Fitting an antibody to a cyclic-phosphate processing Receiver domain

A tryptophan on a helix, with acidic side chains nearby, marks this site on a cyclic-phosphate processing Receiver domain-containing protein from Gammaproteobacteria. The binder is an antibody Fv. All structures and outcomes here are computed, so they are plausible predictions that no measurement has checked.

Target: MQVYLDDERATPEGWVRVYWPDEAIALLQTGEVTRISLDHDLGDDARGTGYDVIVWIEEAVIARGFRPPQIAVHSANPAARLRMQAGIEAIARAWADRANRAG

Starting antibody: VH: QVQLVQSGAEVKKPGASVKVSCKASGYTFTDSFIHWVRQAPGQGLEWIGYILVEVSYTYYNQKFKNRVTMTRDTSTSTAYMELSRLRSEDTAVYYCARKPIGKKKPGEDKIIWGQGTTLTVSS VL: DIQMTQSPSSLSASVGDRVTITCKASQSVSLRVNNYLNWYQQKPGKAPKLLIYAASSLESGVPSRFSGSGSGTDFTLTISPVQAEDFATYYCQQSLYFPLTFGAGTKLELK

Structure prediction before any mutation:
Amino acid sequence: MQVYLDDERATPEGWVRVYWPDEAIALLQTGEVTRISLDHDLGDDARGTGYDVIVWIEEAVIARGFRPPQIAVHSANPAARLRMQAGIEAIARAWADRANRAG
Amino acid sequence: QVQLVQSGAEVKKPGASVKVSCKASGYTFTDSFIHWVRQAPGQGLEWIGYILVEVSYTYYNQKFKNRVTMTRDTSTSTAYMELSRLRSEDTAVYYCARKPIGKKKPGEDKIIWGQGTTLTVSS
Amino acid sequence: DIQMTQSPSSLSASVGDRVTITCKASQSVSLRVNNYLNWYQQKPGKAPKLLIYAASSLESGVPSRFSGSGSGTDFTLTISPVQAEDFATYYCQQSLYFPLTFGAGTKLELK
């Protein structure tokens, strides 16, 4: 499953469209998401941003051994892109560390 | 206008199966999750799982994983939950609930619950 | 599984009172500044009704006498002033981790 988190842009062909972090997280928890592409600004910060999804994935890798999908960012917000990219790199490091210890 | 209508009450013996239906109207059925939740008499709410209607992906609470199956029929806008190997502790009201995906129109982004289906499991 | 502990299990109030119900999660249900905590109202024989999402956001059509607050593990639902139609059972529910879990409920009764 390939998941696209965005509130405005057209969904890529063959991708499952979601609009809010809790929707993306509901799909991630199936273990069947192989790739996810994240916008940051979703139109209501009280419901969260795309960065919340990255925070969730990192915590899930560290605490529960969750296998992360491939993660891409498609936000036009430059500060958000930098912060999200740093989070993606932290997820990759956490996964590599966990896989080396026990798999 | 947006509505989930569930099938009627069921009485079953231990070891049997039950299949509850949940018919949707007034919104685009495929643009939603359907969650299933139960409530035993005098007890709180217990989440069973969900189905992502568009692609029929499911996730079950591990408590029910080997006994529950969630399906849907997009041609009739109906979701189903089947629970097998029934026990007396499965006696409860079973609810379906629609959680919309990415609705931007007012009134179409609400969580909507069905009226409930009473299941009694007794010898 | 995340346990959701509600307190009190029941309470009595008169119309016009201020009522506070608490909910404690066994681990944080917040991501950064966003809280994945809902409040539901349920009347006998009826399905639950969403009152509050994201800990403090009022669902459309819900009266402003309902309010929510809190973050992390500690959350509060306040009803002020209590009206006759508010006598019901209230549930908190976390939406961050599977399985989704509810508190055991708080029954608000007429004094």

Antibody residues are labelled heavy or light and numbered sequentially along each chain; unlabelled residues are the target's. The light chain covers that tryptophan, W56, and both chains meet the helix carrying D22 through T30. Each variant is compared with its parent, the best design so far.

Q: Light R32 in CDR-L1 rests on Y51 and V55, near the like charge of R83. What does light R32S do?

A: Predicted affinity holds about level, and the parent stays. Serine only grazes D52, so lost packing may be offset by reduced repulsion.

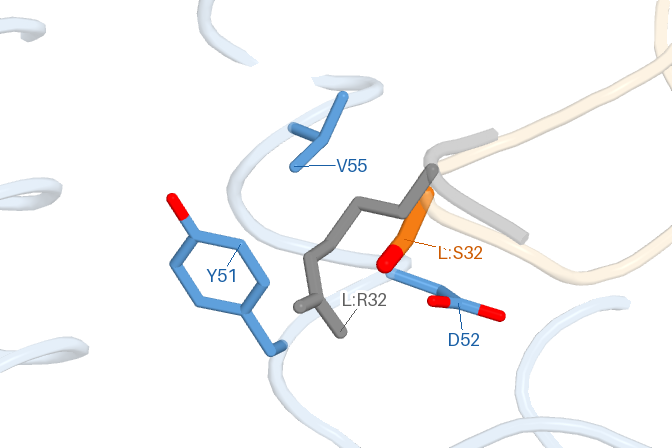
Light R32S, with the old side chain gray, the new one orange, and target Y51, D52 and V55 blue. Throughout, dashed lines are the polar contacts of just the one model drawn; the text goes by what most predictions agree on, which may be fewer bonds.

Q: Heavy L52 in CDR-H2 lies against L27. How does heavy L52D fare?

A: It comes out far behind in the prediction, and the antibody cannot be placed reliably. A likely reason is the cost of stripping water from a charge beside a leucine, which offers nothing to pair with.

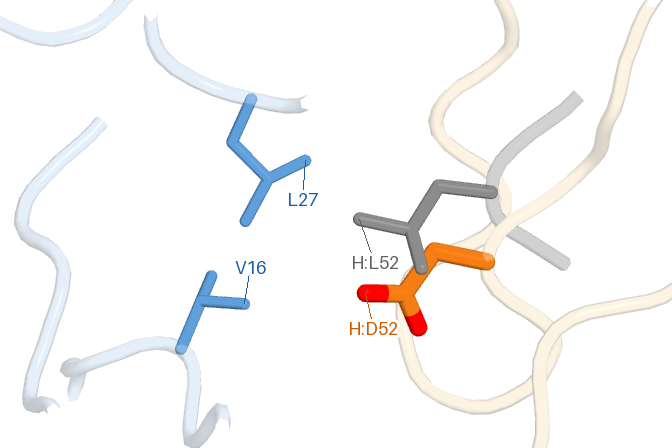
Heavy L52D with target V16 and L27.

Q: Heavy K104 in CDR-H3 has no lasting contact with the target. What follows from heavy K104G?

A: The modelled interaction is essentially unchanged, so the mutation is dropped. Glycine brushes W20 and heavy I101 meets Y19; the lysine appears dispensable.

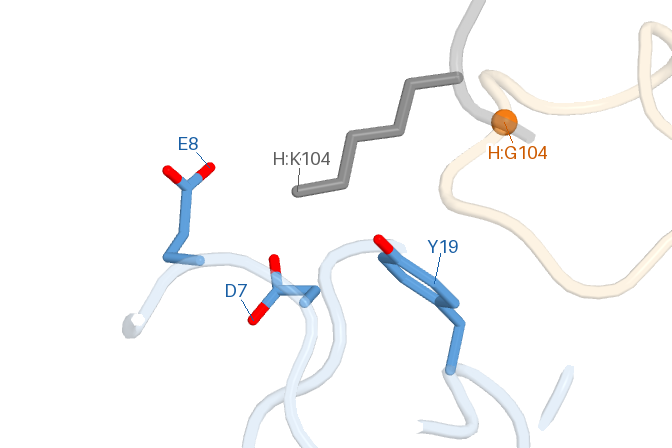
Heavy K104G with target D7, E8 and Y19.

Q: In CDR-H2, heavy Y50 sits on A26 and hydrogen-bonds to its backbone, while heavy Y59 covers Q29 and T30. What about heavy Y50R with heavy Y59R?

A: Predicted affinity falls sharply, leaving no trustworthy arrangement of the complex. Flexible, charged side chains probably substitute poorly for rings on this uncharged patch, though neither mutation can be blamed alone.

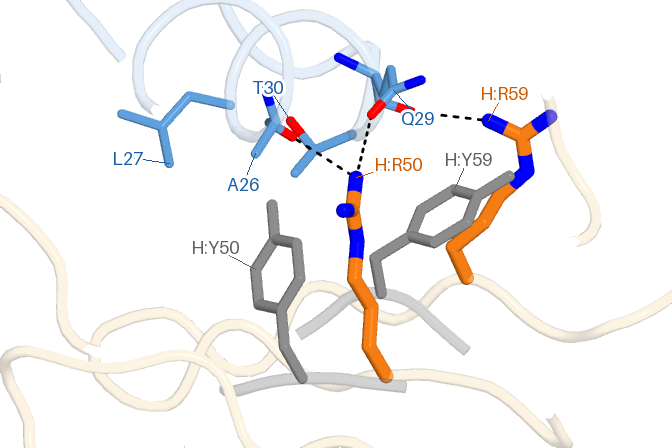
Heavy Y50R and heavy Y59R with target A26, L27, Q29 and T30.

Q: Heavy P100 in CDR-H3 only skims E23. Does heavy P100Y change anything?

A: The prediction is roughly a tie, and the parent stays. Tyrosine also just skims E23. Heavy K99 gains a salt bridge to E23, heavy V55 meets V16 and heavy I101 meets Y19, all without evident benefit.

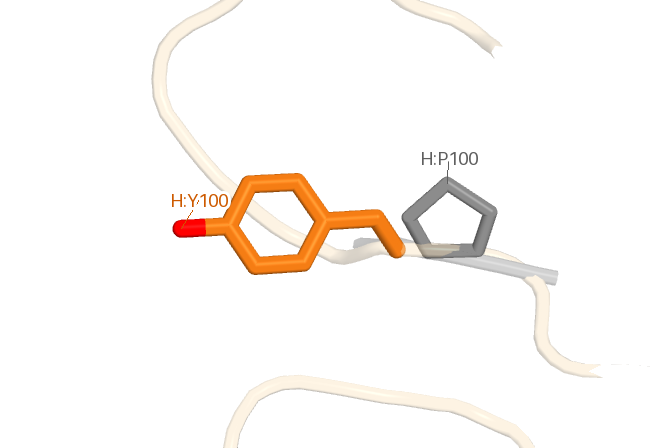
Heavy P100Y, with no target residue close enough to draw.

Q: Heavy Y59 lies over Q29 and T30. What happens with heavy Y59Q alone?

A: This variant is a poorer predicted binder. Glutamine touches T30 and hydrogen-bonds to the Q29 backbone, while heavy K103 reaches D7 and W20. The ring's broad packing seems worth more than these gains.

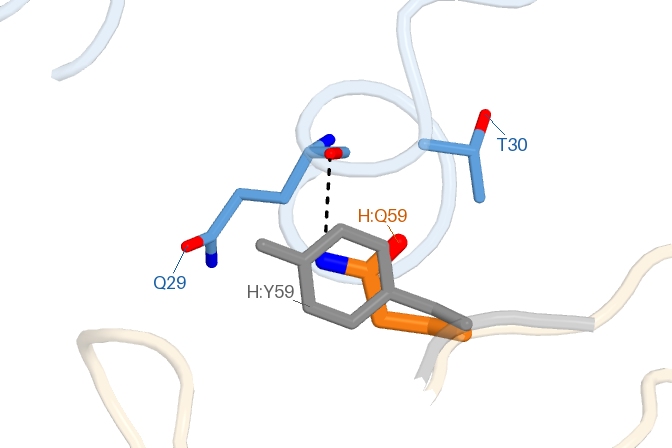
Heavy Y59Q with target Q29 and T30.

Q: Heavy Y57 in CDR-H2 touches M1, and heavy K110 in CDR-H3 has no stable target partner. How do heavy Y57V and heavy K110R do together?

A: Predicted affinity rises, and this variant becomes the parent. Valine keeps M1, and arginine finds no steady partner. Heavy V55 now meets V16, and heavy I101 meets Y19 and E23. A smaller side chain may let the loops settle, but the two mutations' effects cannot be separated.

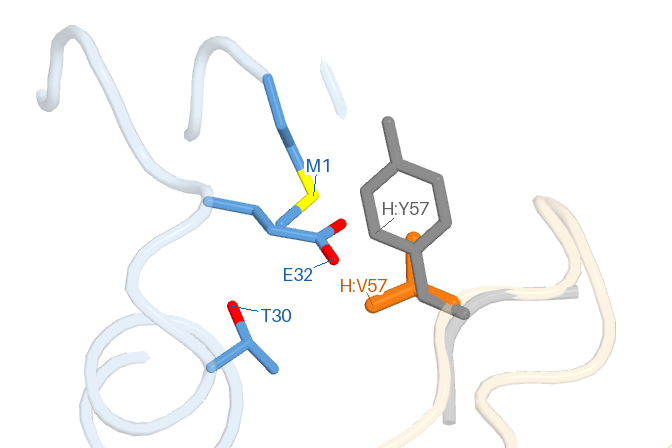
Heavy Y57V with target M1, T30 and E32.

Q: Heavy Y50 holds A26, while light F98 in CDR-L3 lies against A26 and Q29, its backbone hydrogen-bonded to Q29. What comes of heavy Y50V with light F98T?

A: The modelled interaction gets weaker. Threonine keeps the Q29 contacts and adds a hydrogen bond, but valine loses touch with the target and light Y97 leaves W56. Removing both rings from A26 plausibly leaves that small residue poorly covered.

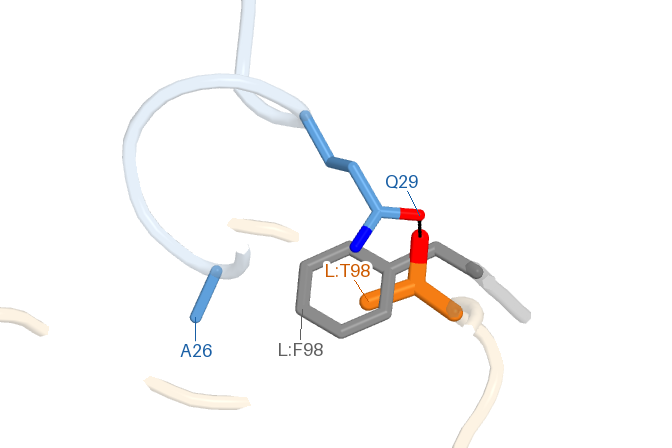
Light F98T with target A26 and Q29.

Q: Heavy V57 touches M1, whereas light L100 in CDR-L3 makes no persistent target contact. Where does heavy V57H with light L100P land?

A: It comes out behind in the prediction. Histidine keeps M1 and proline has no steady partner. Light N34 and light Y36 gain contacts, but heavy F33 and heavy Y50 lose A26. Either histidine's bulk or proline's backbone constraint could be shifting the fit.

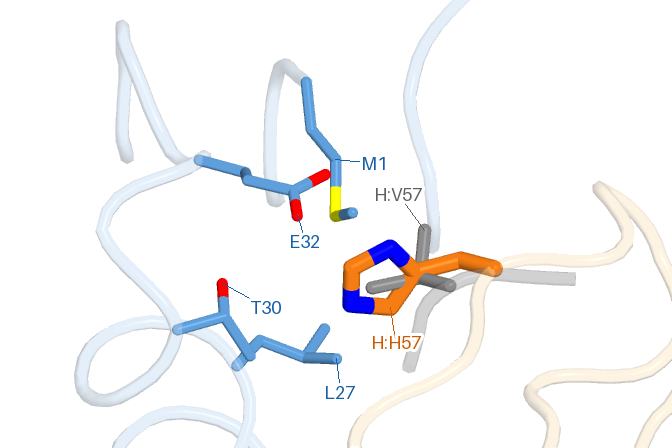
Heavy V57H with target M1, L27, T30 and E32.

Q: Heavy I101 in CDR-H3 leans on Y19 and E23. What is the effect of heavy I101V?

A: The variant is a better predicted binder and takes over as parent. Valine retains only Y19, and heavy F33 lets go of L27. These losses do not explain the gain.

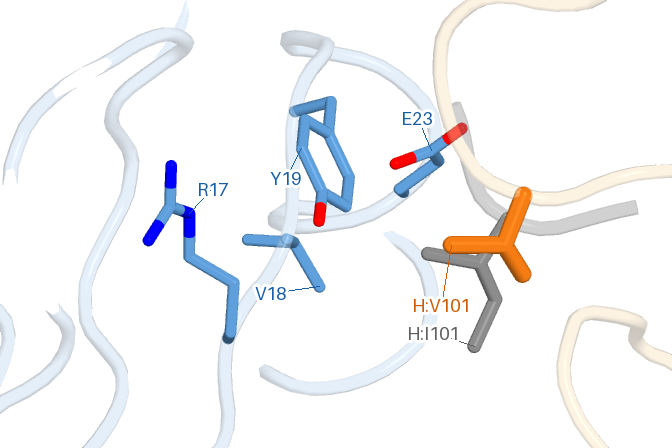
Heavy I101V with target R17, V18, Y19 and E23.

Q: In this parent, light R32 lies along Y51, D52 and V55 and forms a salt bridge with D52. How does light R32Y compare?

A: Predicted affinity falls. Tyrosine touches only Y51, although light N34 and light Y36 add contacts with D52. Since serine was tolerated earlier, lost charge is probably not the whole reason; the rigid ring may fit awkwardly.

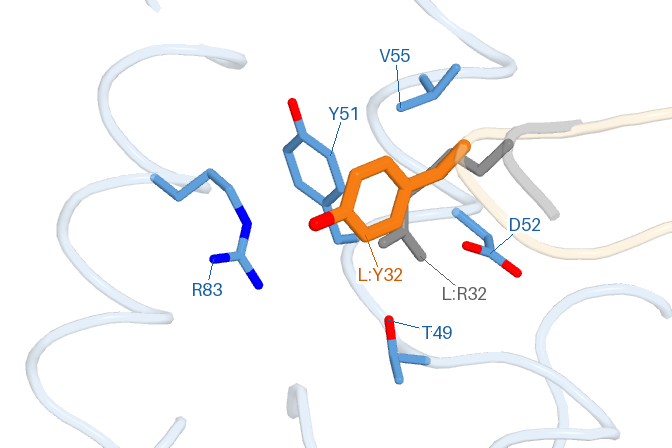
Light R32Y with target Y51, D52, V55 and R83.

Q: Light L100 still has no regular contact with the target. What does light L100A do?

A: The modelled interaction gets stronger, and the mutation is carried forward. Alanine makes no steady contact either, so the interface offers no explanation. An indirect effect on loop or chain packing is possible.

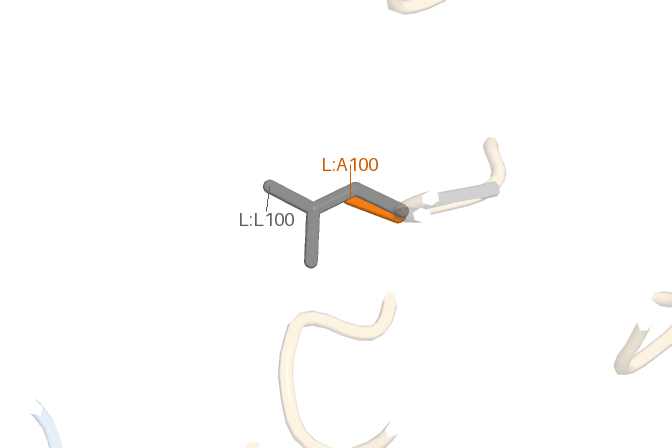
Light L100A, with no target residue near enough to show.

Q: Light Y97 in CDR-L3 rests against W56 and R64. What happens with light Y97S?

A: Predicted affinity falls steeply. Serine merely grazes Q29, and the backbone hydrogen bonds from light L96 to W56 and from heavy G102 to E23 disappear. Heavy V57 also loses L27, suggesting that the ring helps seat both chains.

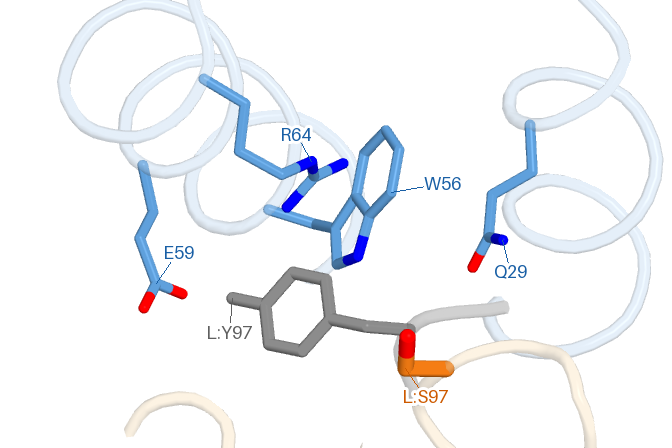
Light Y97S with target Q29, W56, E59 and R64.

Q: In CDR-L1, light L31 nestles against D52, V55 and W56, and light N34 hydrogen-bonds to D52. What of light L31W with light N34Y?

A: The pair makes a poorer predicted binder. Tryptophan bonds to the D52 backbone and covers V55, W56 and E59, while tyrosine lies against R47. Crowding or loss of asparagine's hydrogen bond may outweigh the new contacts; neither mutation is tested alone.

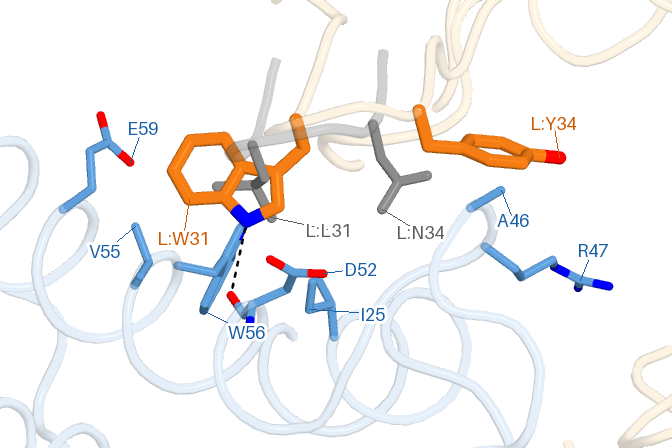
Light L31W and light N34Y with target R47, D52, V55, W56 and E59.

Q: Heavy V57 now touches M1 and L27. How does heavy V57L fare?

A: The modelled interaction weakens. Leucine keeps both contacts and adds T30 and E32, but heavy V55 loses V16. The longer side chain may prop its loop away from the target.

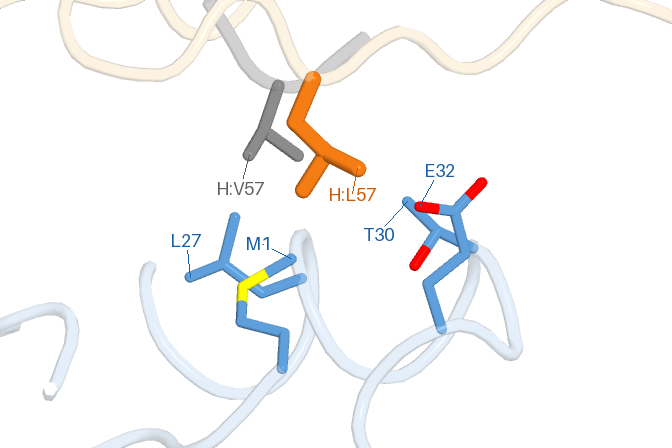
Heavy V57L with target M1, L27, T30 and E32.

The best design carries heavy Y57V, heavy I101V, heavy K110R and light L100A, and comes out far ahead of the start in the prediction.

Final antibody: VH: QVQLVQSGAEVKKPGASVKVSCKASGYTFTDSFIHWVRQAPGQGLEWIGYILVEVSVTYYNQKFKNRVTMTRDTSTSTAYMELSRLRSEDTAVYYCARKPVGKKKPGEDRIIWGQGTTLTVSS VL: DIQMTQSPSSLSASVGDRVTITCKASQSVSLRVNNYLNWYQQKPGKAPKLLIYAASSLESGVPSRFSGSGSGTDFTLTISPVQAEDFATYYCQQSLYFPATFGAGTKLELK

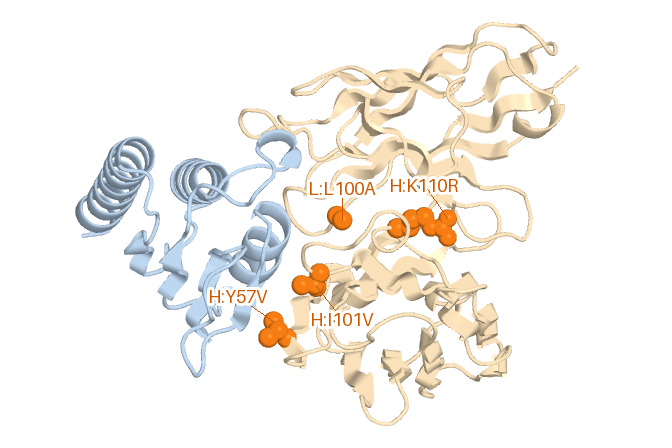
The whole final complex, with the target pale blue, the antibody pale orange, and side chains that differ from the start as orange spheres.

For this target, the predictions favor aromatic rings against the helices: light Y97 on W56 and R64, heavy Y59 on Q29 and T30, and, judging from paired mutations, heavy Y50 and light F98 around A26. They also favor nonpolar heavy L52 against L27. The best model keeps polar partners for the acidic residues, with heavy K99 at D22, the heavy G102 backbone at E23, and light R32 and light N34 at D52, although serine is tolerated at light 32.

Elsewhere the predictions prefer compact side chains: valine at heavy 57 and heavy 101, and alanine at light 100. They argue against putting charge on the patch from A26 to T30, trading interface rings for smaller polar groups, and adding bulky aromatics at light 31, 32 and 34, even when new contacts appear.